Target, a regulatory protein from Alphaproteobacteria: MRMLKAGAVALIAVLPFAAHAEPYLLMAEEHGCYWCEKWNEEIAPIYPKTVEGRTAPLRRYDLHSETPDVVFERRVQYTPTFILVEDGKELGRIEGYPGEDFFWGLLTVMFQRAGIPLEEAS

Starting antibody Fv: VH: EVQLVQSGAEVKKPGASVKVSCKASGYTFTDYFMHWVRQAPGQGLEWIGGISPDYGVAFYRRKFQGRVTMTADTSTSTVYMELSSLRSEDTAVYYCARTPSPHFPLDYWGQGTLVTVSS VL: DVQVTQSPSSLSASVGDRVTITCRSSESKSSSKAKDVGSWYLHKPGKAPQLLIYEGSNRASGVPDRFSGSGSGTDFTLTISSLQPEDFATYYCQQYDDSQWTFGQGTKVEIK

A model of the two together, with the target as the first chain:
Amino acid sequence: MRMLKAGAVALIAVLPFAAHAEPYLLMAEEHGCYWCEKWNEEIAPIYPKTVEGRTAPLRRYDLHSETPDVVFERRVQYTPTFILVEDGKELGRIEGYPGEDFFWGLLTVMFQRAGIPLEEAS
Amino acid sequence: EVQLVQSGAEVKKPGASVKVSCKASGYTFTDYFMHWVRQAPGQGLEWIGGISPDYGVAFYRRKFQGRVTMTADTSTSTVYMELSSLRSEDTAVYYCARTPSPHFPLDYWGQGTLVTVSS
Amino acid sequence: DVQVTQSPSSLSASVGDRVTITCRSSESKSSSKAKDVGSWYLHKPGKAPQLLIYEGSNRASGVPDRFSGSGSGTDFTLTISSLQPEDFATYYCQQYDDSQWTFGQGTKVEIK
Repeated sequence: MRMLKAGAVALIAVLPFAAHAEPYLLMAEEHGCYWCEKWNEEIAPIYPKTVEGRTAPLRRYDLHSETPDVVFERRVQYTPTFILVEDGKELGRIEGYPGEDFFWGLLTVMFQRAGIPLEEAS
Repeated sequence: EVQLVQSGAEVKKPGASVKVSCKASGYTFTDYFMHWVRQAPGQGLEWIGGISPDYGVAFYRRKFQGRVTMTADTSTSTVYMELSSLRSEDTAVYYCARTPSPHFPLDYWGQGTLVTVSS
Repeated sequence: DVQVTQSPSSLSASVGDRVTITCRSSESKSSSKAKDVGSWYLHKPGKAPQLLIYEGSNRASGVPDRFSGSGSGTDFTLTISSLQPEDFATYYCQQYDDSQWTFGQGTKVEIK
């Protein structure tokens, strides 16, 4: 007595997804840095609420006492310096804080050139 | 040796445009911001705007918004400033000047370019 | 926009005099936390401006120690402790705030 074979098994092709560490924005800072303080007053409170901040969450390090696990394109010399990092590598940087509007403009182009799309806020 | 060499003097009529160039040498062009500052006769220094040559992003003093365009050509290490709809009050010496960061000094300046707007 | 008011607009002085030039920022938001953010430039006719003082009190490379900067809050000053013949020029303060670079209107230092 042969059993009836039931059902086609749908094979869903599982496309491999490369696991990426999420990108983040690394801020080099130091004690007594006036322009770090300005950025902390003007940008830091709103950054996590923006599409940029959700895409690349802020991390910080002290320029003089810490060595982040990042391959920089060149030495970080100025504070503040903002480095876009993915998979432990620098994708771009903004050296200094040029003020709100200029900073957002630079940040947007830095993300675009790095190939990190900014999703629309819903 | 850091040098910023600007294009020569220009004479323009009202309503025309002018494009001033600033060629950089002696440093890594894309590591520095470039700013434009002018001085009209008998007046003080007036900031016009700045550009990141690396990203090609410019930002202008609000009074010049809509009349000024700044561009950079990384293959020639040259920044350009174009000012349109010229008026007699745009007669000035125009300077380019660099900085590693917007809150550090404008440490090297071009020689200046005289733009004269007269009818 | 941030306004930067420089005083005096001109002064006459002799070689060896102490000269003080003051700038005041109109915007307290940025300046109230920034005690030493102003920069100072020297400008002579036919020459490019020259940086003297940055971040309030730091002398640029090659600037003599007779030039000093100080200040707090909205006010910052340039002092020339003993005026020399080459110091007769127009001096500008500069402040960066609110995404704008703003120069003072200038102080012309003339020989008496």

Binder residues carry H: or L: for the heavy or light chain and are numbered sequentially along each; target residues have no prefix. All structures and outcomes here are model predictions, not measurements.

The site centers on a strand and loop running from Gly92 to Gly99, where the heavy chain's third binding loop, CDR-H3, lies while also reaching Trp35 and Tyr78. CDR-H2 covers a helical face bearing Phe102, Leu106, Val109 and Arg113. H:Asp31 pairs with Arg74, and the light chain meets Tyr34, Trp35 and Pro98.

## Round 1: H:Ser101

Lysine in place of H:Ser101 — predicted effect: neutral for binding. The CDR-H3 serine grazes Glu95 and Gly96, whereas lysine rests against Tyr78, and L:Val37 picks up Trp35. The added packing brings no evident benefit, and the starting sequence remains the working design.

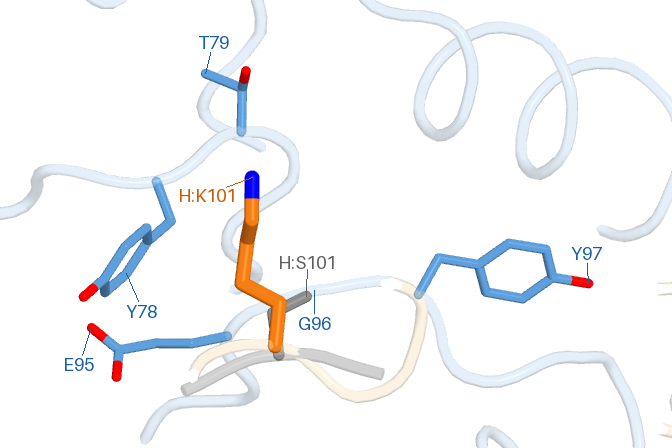
Lysine (orange) in place of H:Ser101 (gray), with target residues Tyr78, Glu95 and Gly96 in blue. Dashes in these pictures mark polar contacts in a single prediction; the text follows the consensus of the predictions, so the two can differ.

## Round 2: H:Phe59

With leucine in place of H:Phe59, the predicted hold on the target is far looser than the working design's. Both side chains meet Phe102 from CDR-H2, so an aromatic ring may suit that partner better than a branched chain does. L:Ala34 also loses Tyr34. Phenylalanine stays.

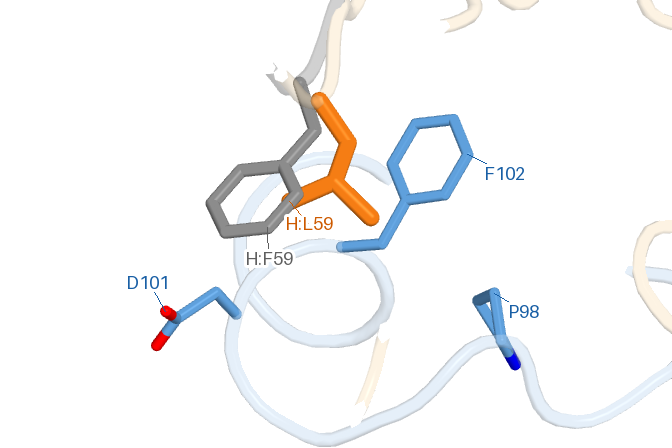
Leucine in place of H:Phe59, with Pro98, Asp101 and Phe102.

## Round 3: H:Ser52

Note on tryptophan in place of H:Ser52: it weakens predicted affinity. This CDR-H2 serine only brushes Phe102 and Leu106. Tryptophan lies against Glu95 and Leu106, and L:Ser99 gains Phe102, but H:Phe33 loses Phe102 and H:Val57 loses both Phe102 and Gly105. The bulky ring probably crowds its neighbors off the helix, and it is dropped.

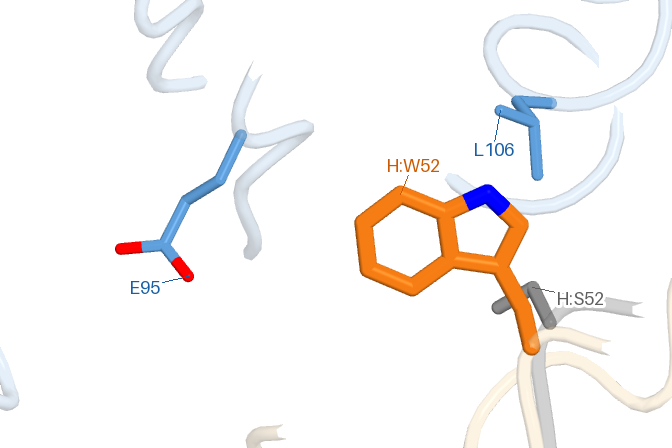
Tryptophan in place of H:Ser52, with Glu95 and Leu106.

## Round 4: H:Ala58 and H:His103

In simulations, the variant with tyrosine in place of H:Ala58 and tryptophan in place of H:His103 binds far less favorably than the working design. Beforehand, alanine skims Phe102, while the CDR-H3 histidine nestles against Trp35, Gly96 and Tyr97, hydrogen bonding to Trp35 and the Tyr97 backbone. The variant cannot be placed reliably, so crowding by the larger rings is only a guess. Neither is kept.

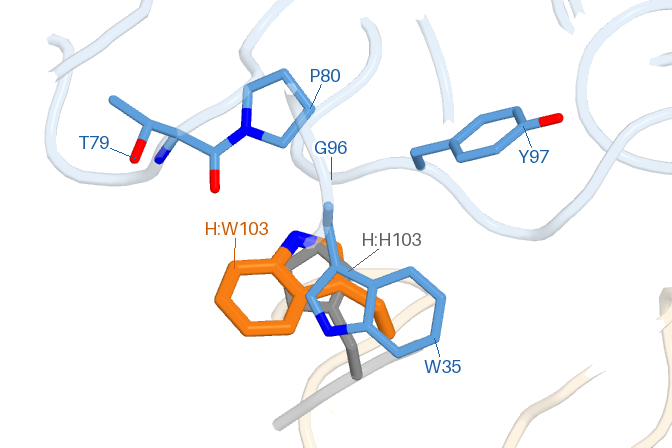
Tryptophan in place of H:His103, overlaid on the earlier design's pose, with Trp35, Gly96 and Tyr97.

## Round 5: H:Val57 and L:Tyr96

Threonine in place of H:Val57 and glycine in place of L:Tyr96: a far worse binder by prediction. Threonine keeps valine's contacts with Phe102, Gly105 and Leu106 but misses Val109. In CDR-L3, tyrosine covers Trp35 and Pro98 and bonds to the Pro98 backbone; glycine hardly reaches Trp35. L:Asp98 also comes near the like-charged Glu42. Lost nonpolar packing at either position could contribute, and both replacements are discarded.

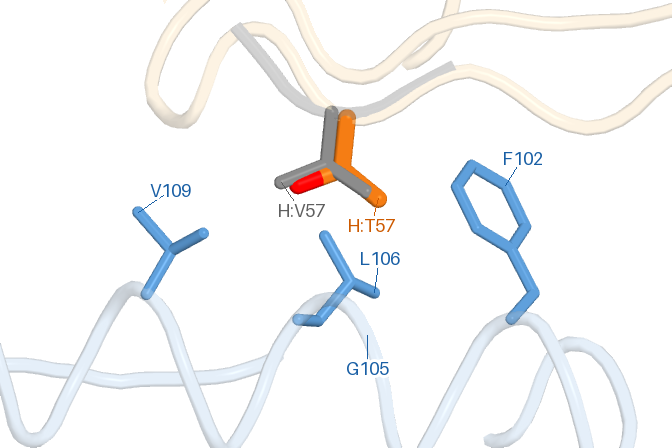
Threonine in place of H:Val57, with Phe102, Gly105, Leu106 and Val109.

## Round 6: H:Asp54 and L:Ser30

In this model, glutamate in place of H:Asp54 and aspartate in place of L:Ser30 appear to leave the antibody better at binding. In CDR-H2, glutamate keeps the backbone hydrogen bond to Arg113 but not the salt bridge, and H:Tyr55 slips off Arg113. Neither serine nor aspartate at the CDR-L1 position touches the target consistently. The contacts do not explain the gain. Both replacements enter the working design.

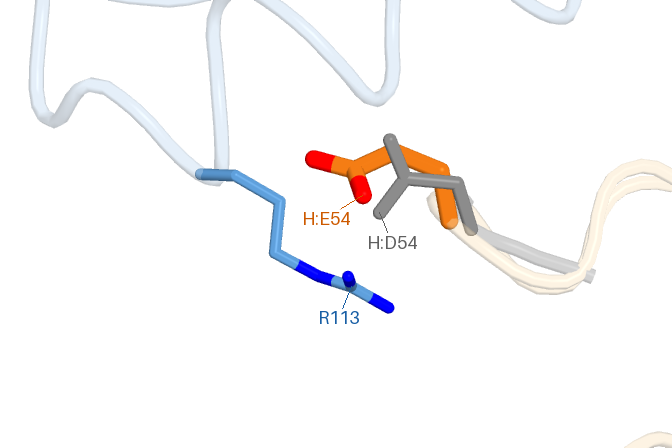
Glutamate in place of H:Asp54, with Arg113.

## Round 7: H:Phe33

Tyrosine in place of H:Phe33 — predicted effect: favorable for binding. The CDR-H1 ring keeps Leu106, gives up Phe102 and gains a hydrogen bond to the Glu95 backbone, plausibly anchoring its hydroxyl on the strand. Elsewhere, H:Pro102 settles against Gly96, while L:Lys33 meets Tyr34 and forms a salt bridge with Glu37. Tyrosine is carried forward.

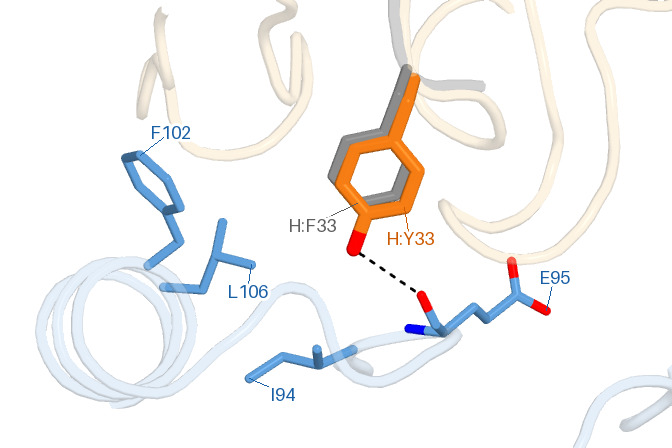
Tyrosine in place of H:Phe33, with Glu95, Phe102 and Leu106.

## Round 8: H:Ser101, L:Tyr96 and L:Ser99

With aspartate in place of H:Ser101, asparagine in place of L:Tyr96 and arginine in place of L:Ser99, the computed hold is about as firm as the working design's. Aspartate, like serine, makes only glancing contact. Asparagine trades tyrosine's packing and Pro98 bond for a backbone hydrogen bond to Trp35. Arginine gives up serine's bond to the Pro98 backbone, lies against Trp35 and pairs with Glu42. H:His103 loses packing with Gly96 and Tyr97. Gains and losses may cancel, and nothing is adopted.

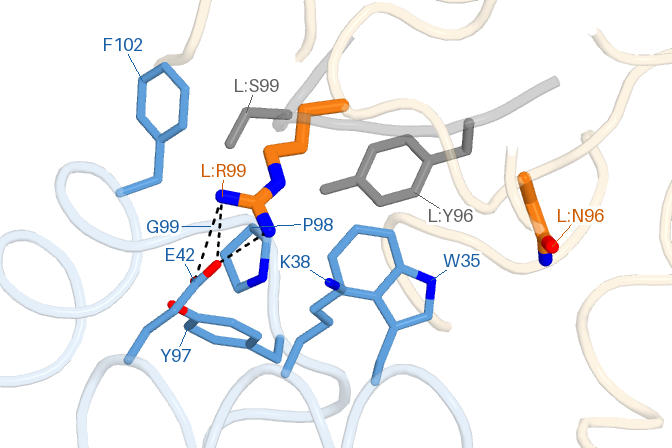
Arginine in place of L:Ser99 and asparagine in place of L:Tyr96, with Trp35, Glu42 and Pro98.

## Round 9: H:Pro102 and H:Phe104

Note on threonine in place of H:Pro102 and proline in place of H:Phe104: together they weaken predicted affinity. Threonine retains Pro98 but not Gly96, and the new proline has no lasting contact where phenylalanine leaned on Tyr78. Losing that aromatic pairing is a plausible cost, though moving a proline could also reshape CDR-H3. The working design stands.

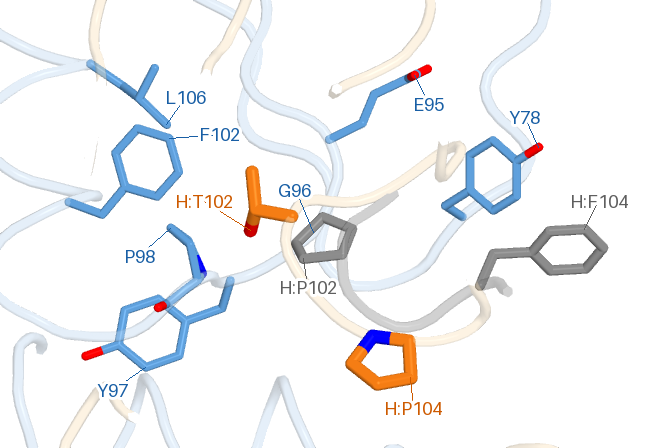
Threonine in place of H:Pro102 and proline in place of H:Phe104, with Tyr78, Gly96 and Pro98.

## Round 10: H:Phe104 and L:Asp36

In simulations, the variant with proline in place of H:Phe104 and leucine in place of L:Asp36 binds far less favorably than the working design. Proline meets Trp35 instead of Tyr78, and in CDR-L1 leucine loses aspartate's faint touch on Tyr34. H:Pro102 gains Glu95, but H:His103 lets go of Tyr97 and the L:Lys33 salt bridge to Glu37 breaks. This suggests a distorted CDR-H3. The pair is set aside.

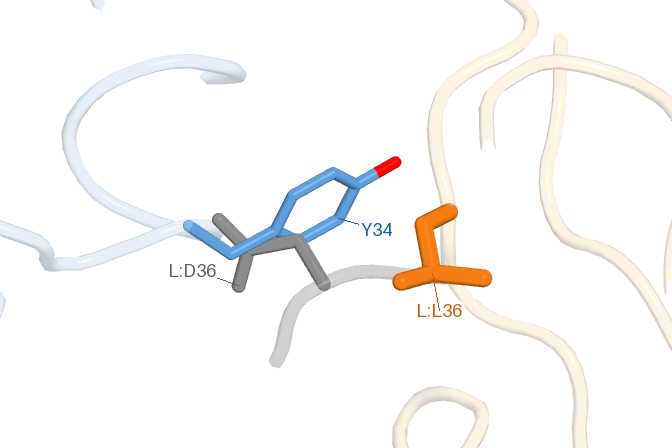
Leucine in place of L:Asp36, with Tyr34, the old binder overlaid on the new pose.

## Round 11: H:His103

Arginine in place of H:His103: a far worse binder, as modelled. Arginine forms a salt bridge with Glu30 but abandons histidine's packing against Trp35, Gly96 and Tyr97 and its bond to the Tyr97 backbone. A charge pair apparently cannot make up for the compact ring's fit. Histidine stays.

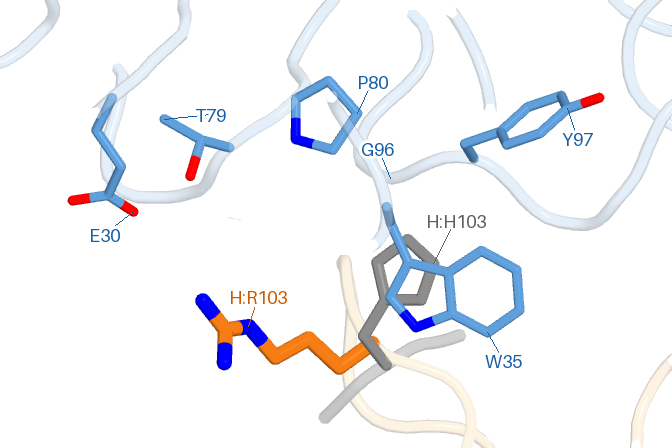
Arginine in place of H:His103, with Glu30, Trp35, Gly96 and Tyr97.

## Round 12: H:Pro102, L:Asp36 and L:Tyr96

In this model, threonine in place of H:Pro102, leucine in place of L:Asp36 and phenylalanine in place of L:Tyr96 appear to improve binding. Threonine keeps Pro98 and exchanges Gly96 packing for hydrogen bonds to the Glu95 and Tyr97 backbones. The Glu95 bond runs backbone to backbone, perhaps using the amide hydrogen that proline lacks. Leucine leaves Tyr34 without finding a stable partner, and phenylalanine keeps Trp35 but releases Pro98. L:Asp97 gains a hydrogen bond to Tyr34 as L:Lys33 loses Tyr34 and Glu37.

All three join the working design, with no way to divide the credit. Since threonine and leucine are tolerated here, proline in place of H:Phe104 becomes the likelier liability in rounds 9 and 10.

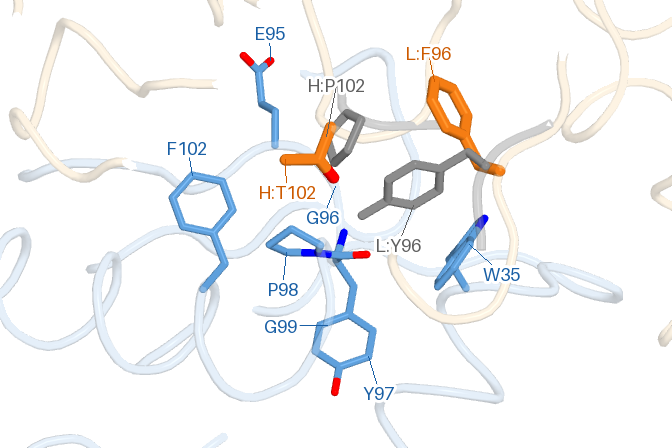
Threonine in place of H:Pro102 and phenylalanine in place of L:Tyr96, with Trp35, Glu95, Tyr97 and Pro98.

## Round 13: H:His103 and H:Phe104

Lysine in place of H:His103 and proline in place of H:Phe104 — predicted effect: strongly unfavorable for binding. Lysine holds Trp35 but not Gly96, and proline forfeits Tyr78. H:Tyr55 regains Arg113, yet the hydrogen bonds from H:Tyr33 to Glu95 and L:Asp97 to Tyr34 disappear. Removing both aromatic rings seems to unsettle neighboring loops too. Neither replacement is retained.

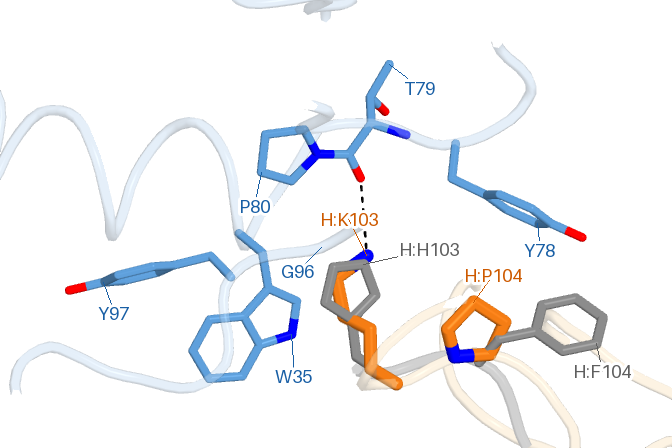
Lysine in place of H:His103 and proline in place of H:Phe104, with Trp35, Tyr78 and Gly96.

## Round 14: L:Ser99

With threonine in place of L:Ser99, the predicted hold is neither clearly firmer nor looser than the working design's. A hydrogen bond to the Pro98 backbone gives way to packing against that residue, perhaps through the added methyl. H:His103 loses Gly96, L:Phe96 loses Trp35 and L:Asp97 loses its Tyr34 bond, with no evident net cost. Serine remains.

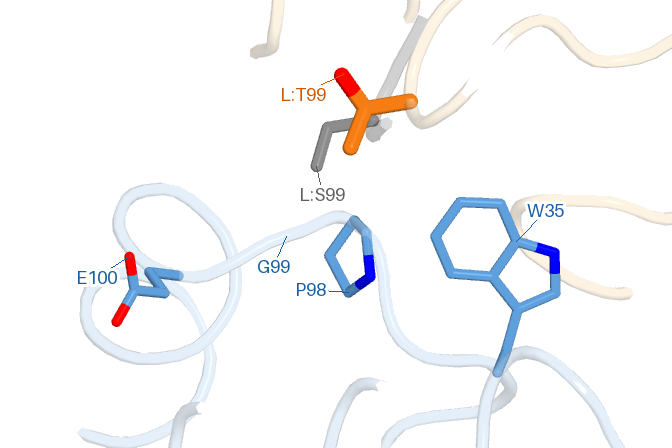
Threonine in place of L:Ser99, with Trp35, Pro98 and Glu100.

## Round 15: H:Tyr33 and L:Asp97

Note on phenylalanine in place of H:Tyr33 and glutamine in place of L:Asp97: predicted affinity stays about as it is. Phenylalanine swaps the Glu95 backbone bond for contact with Phe102, while glutamine drops the Tyr34 bond and just grazes Trp35. Tyrosine's advantage in round 7 may depend on its surroundings, or glutamine may offset its loss. The working design is unchanged.

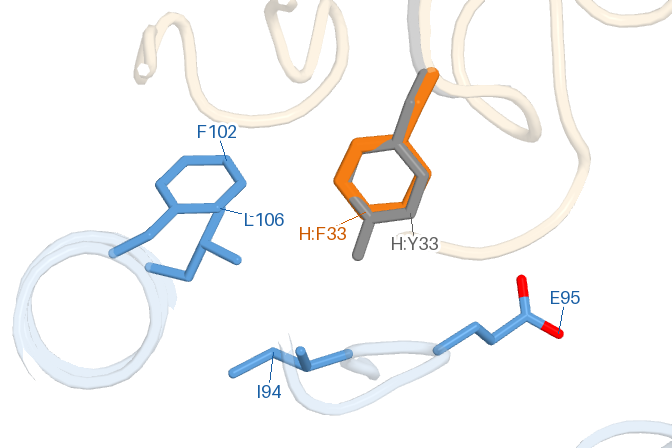
Phenylalanine in place of H:Tyr33, with Glu95, Phe102 and Leu106.

## The resulting design

The best design is that of round 12, predicted to bind far better than the start, with a confidently modelled interface. It carries H:Tyr33, H:Glu54, H:Thr102, L:Asp30, L:Leu36 and L:Phe96.

Final sequence: VH: EVQLVQSGAEVKKPGASVKVSCKASGYTFTDYYMHWVRQAPGQGLEWIGGISPEYGVAFYRRKFQGRVTMTADTSTSTVYMELSSLRSEDTAVYYCARTPSTHFPLDYWGQGTLVTVSS VL: DVQVTQSPSSLSASVGDRVTITCRSSESKDSSKAKLVGSWYLHKPGKAPQLLIYEGSNRASGVPDRFSGSGSGTDFTLTISSLQPEDFATYYCQQFDDSQWTFGQGTKVEIK

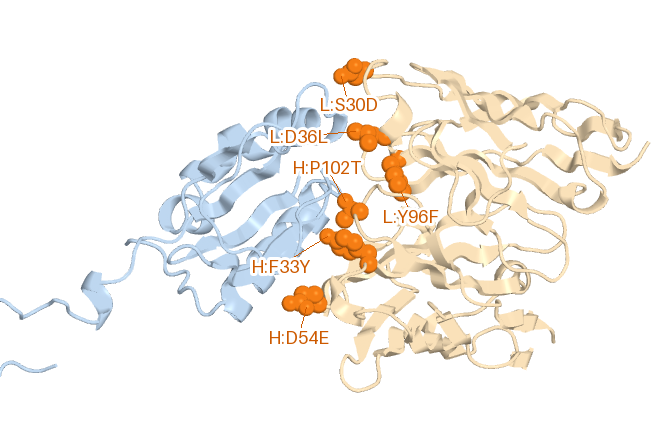
The final complex, target in pale blue and binder in pale orange, with side chains that differ from the start as orange spheres.

## What the target wants

The predictions favor a CDR-H3 with compact H:His103 against Trp35 and Gly96 and aromatic H:Phe104 against Tyr78. On the helix, they favor nonpolar cover from H:Tyr55, H:Val57 and aromatic H:Phe59, with H:Ser52 left small. Hydrogen bonds to the target backbone around Glu95 appear useful, although H:Thr102 helps only in combination and H:Tyr33's advantage may depend on context. At the edges, the favored design keeps H:Asp31 by Arg74, H:Glu54 by Arg113 and the L:Phe96 ring on Trp35, while H:Ser101 and L:Ser99 tolerate some variation.

The models disfavor tryptophan in place of H:Ser52, leucine in place of H:Phe59 and arginine in place of H:His103. Every combination that replaces H:His103, puts proline in place of H:Phe104 or cuts L:Tyr96 down to glycine also fares worse. A new salt bridge is not expected to repay the loss of a well-seated ring at the center of this site.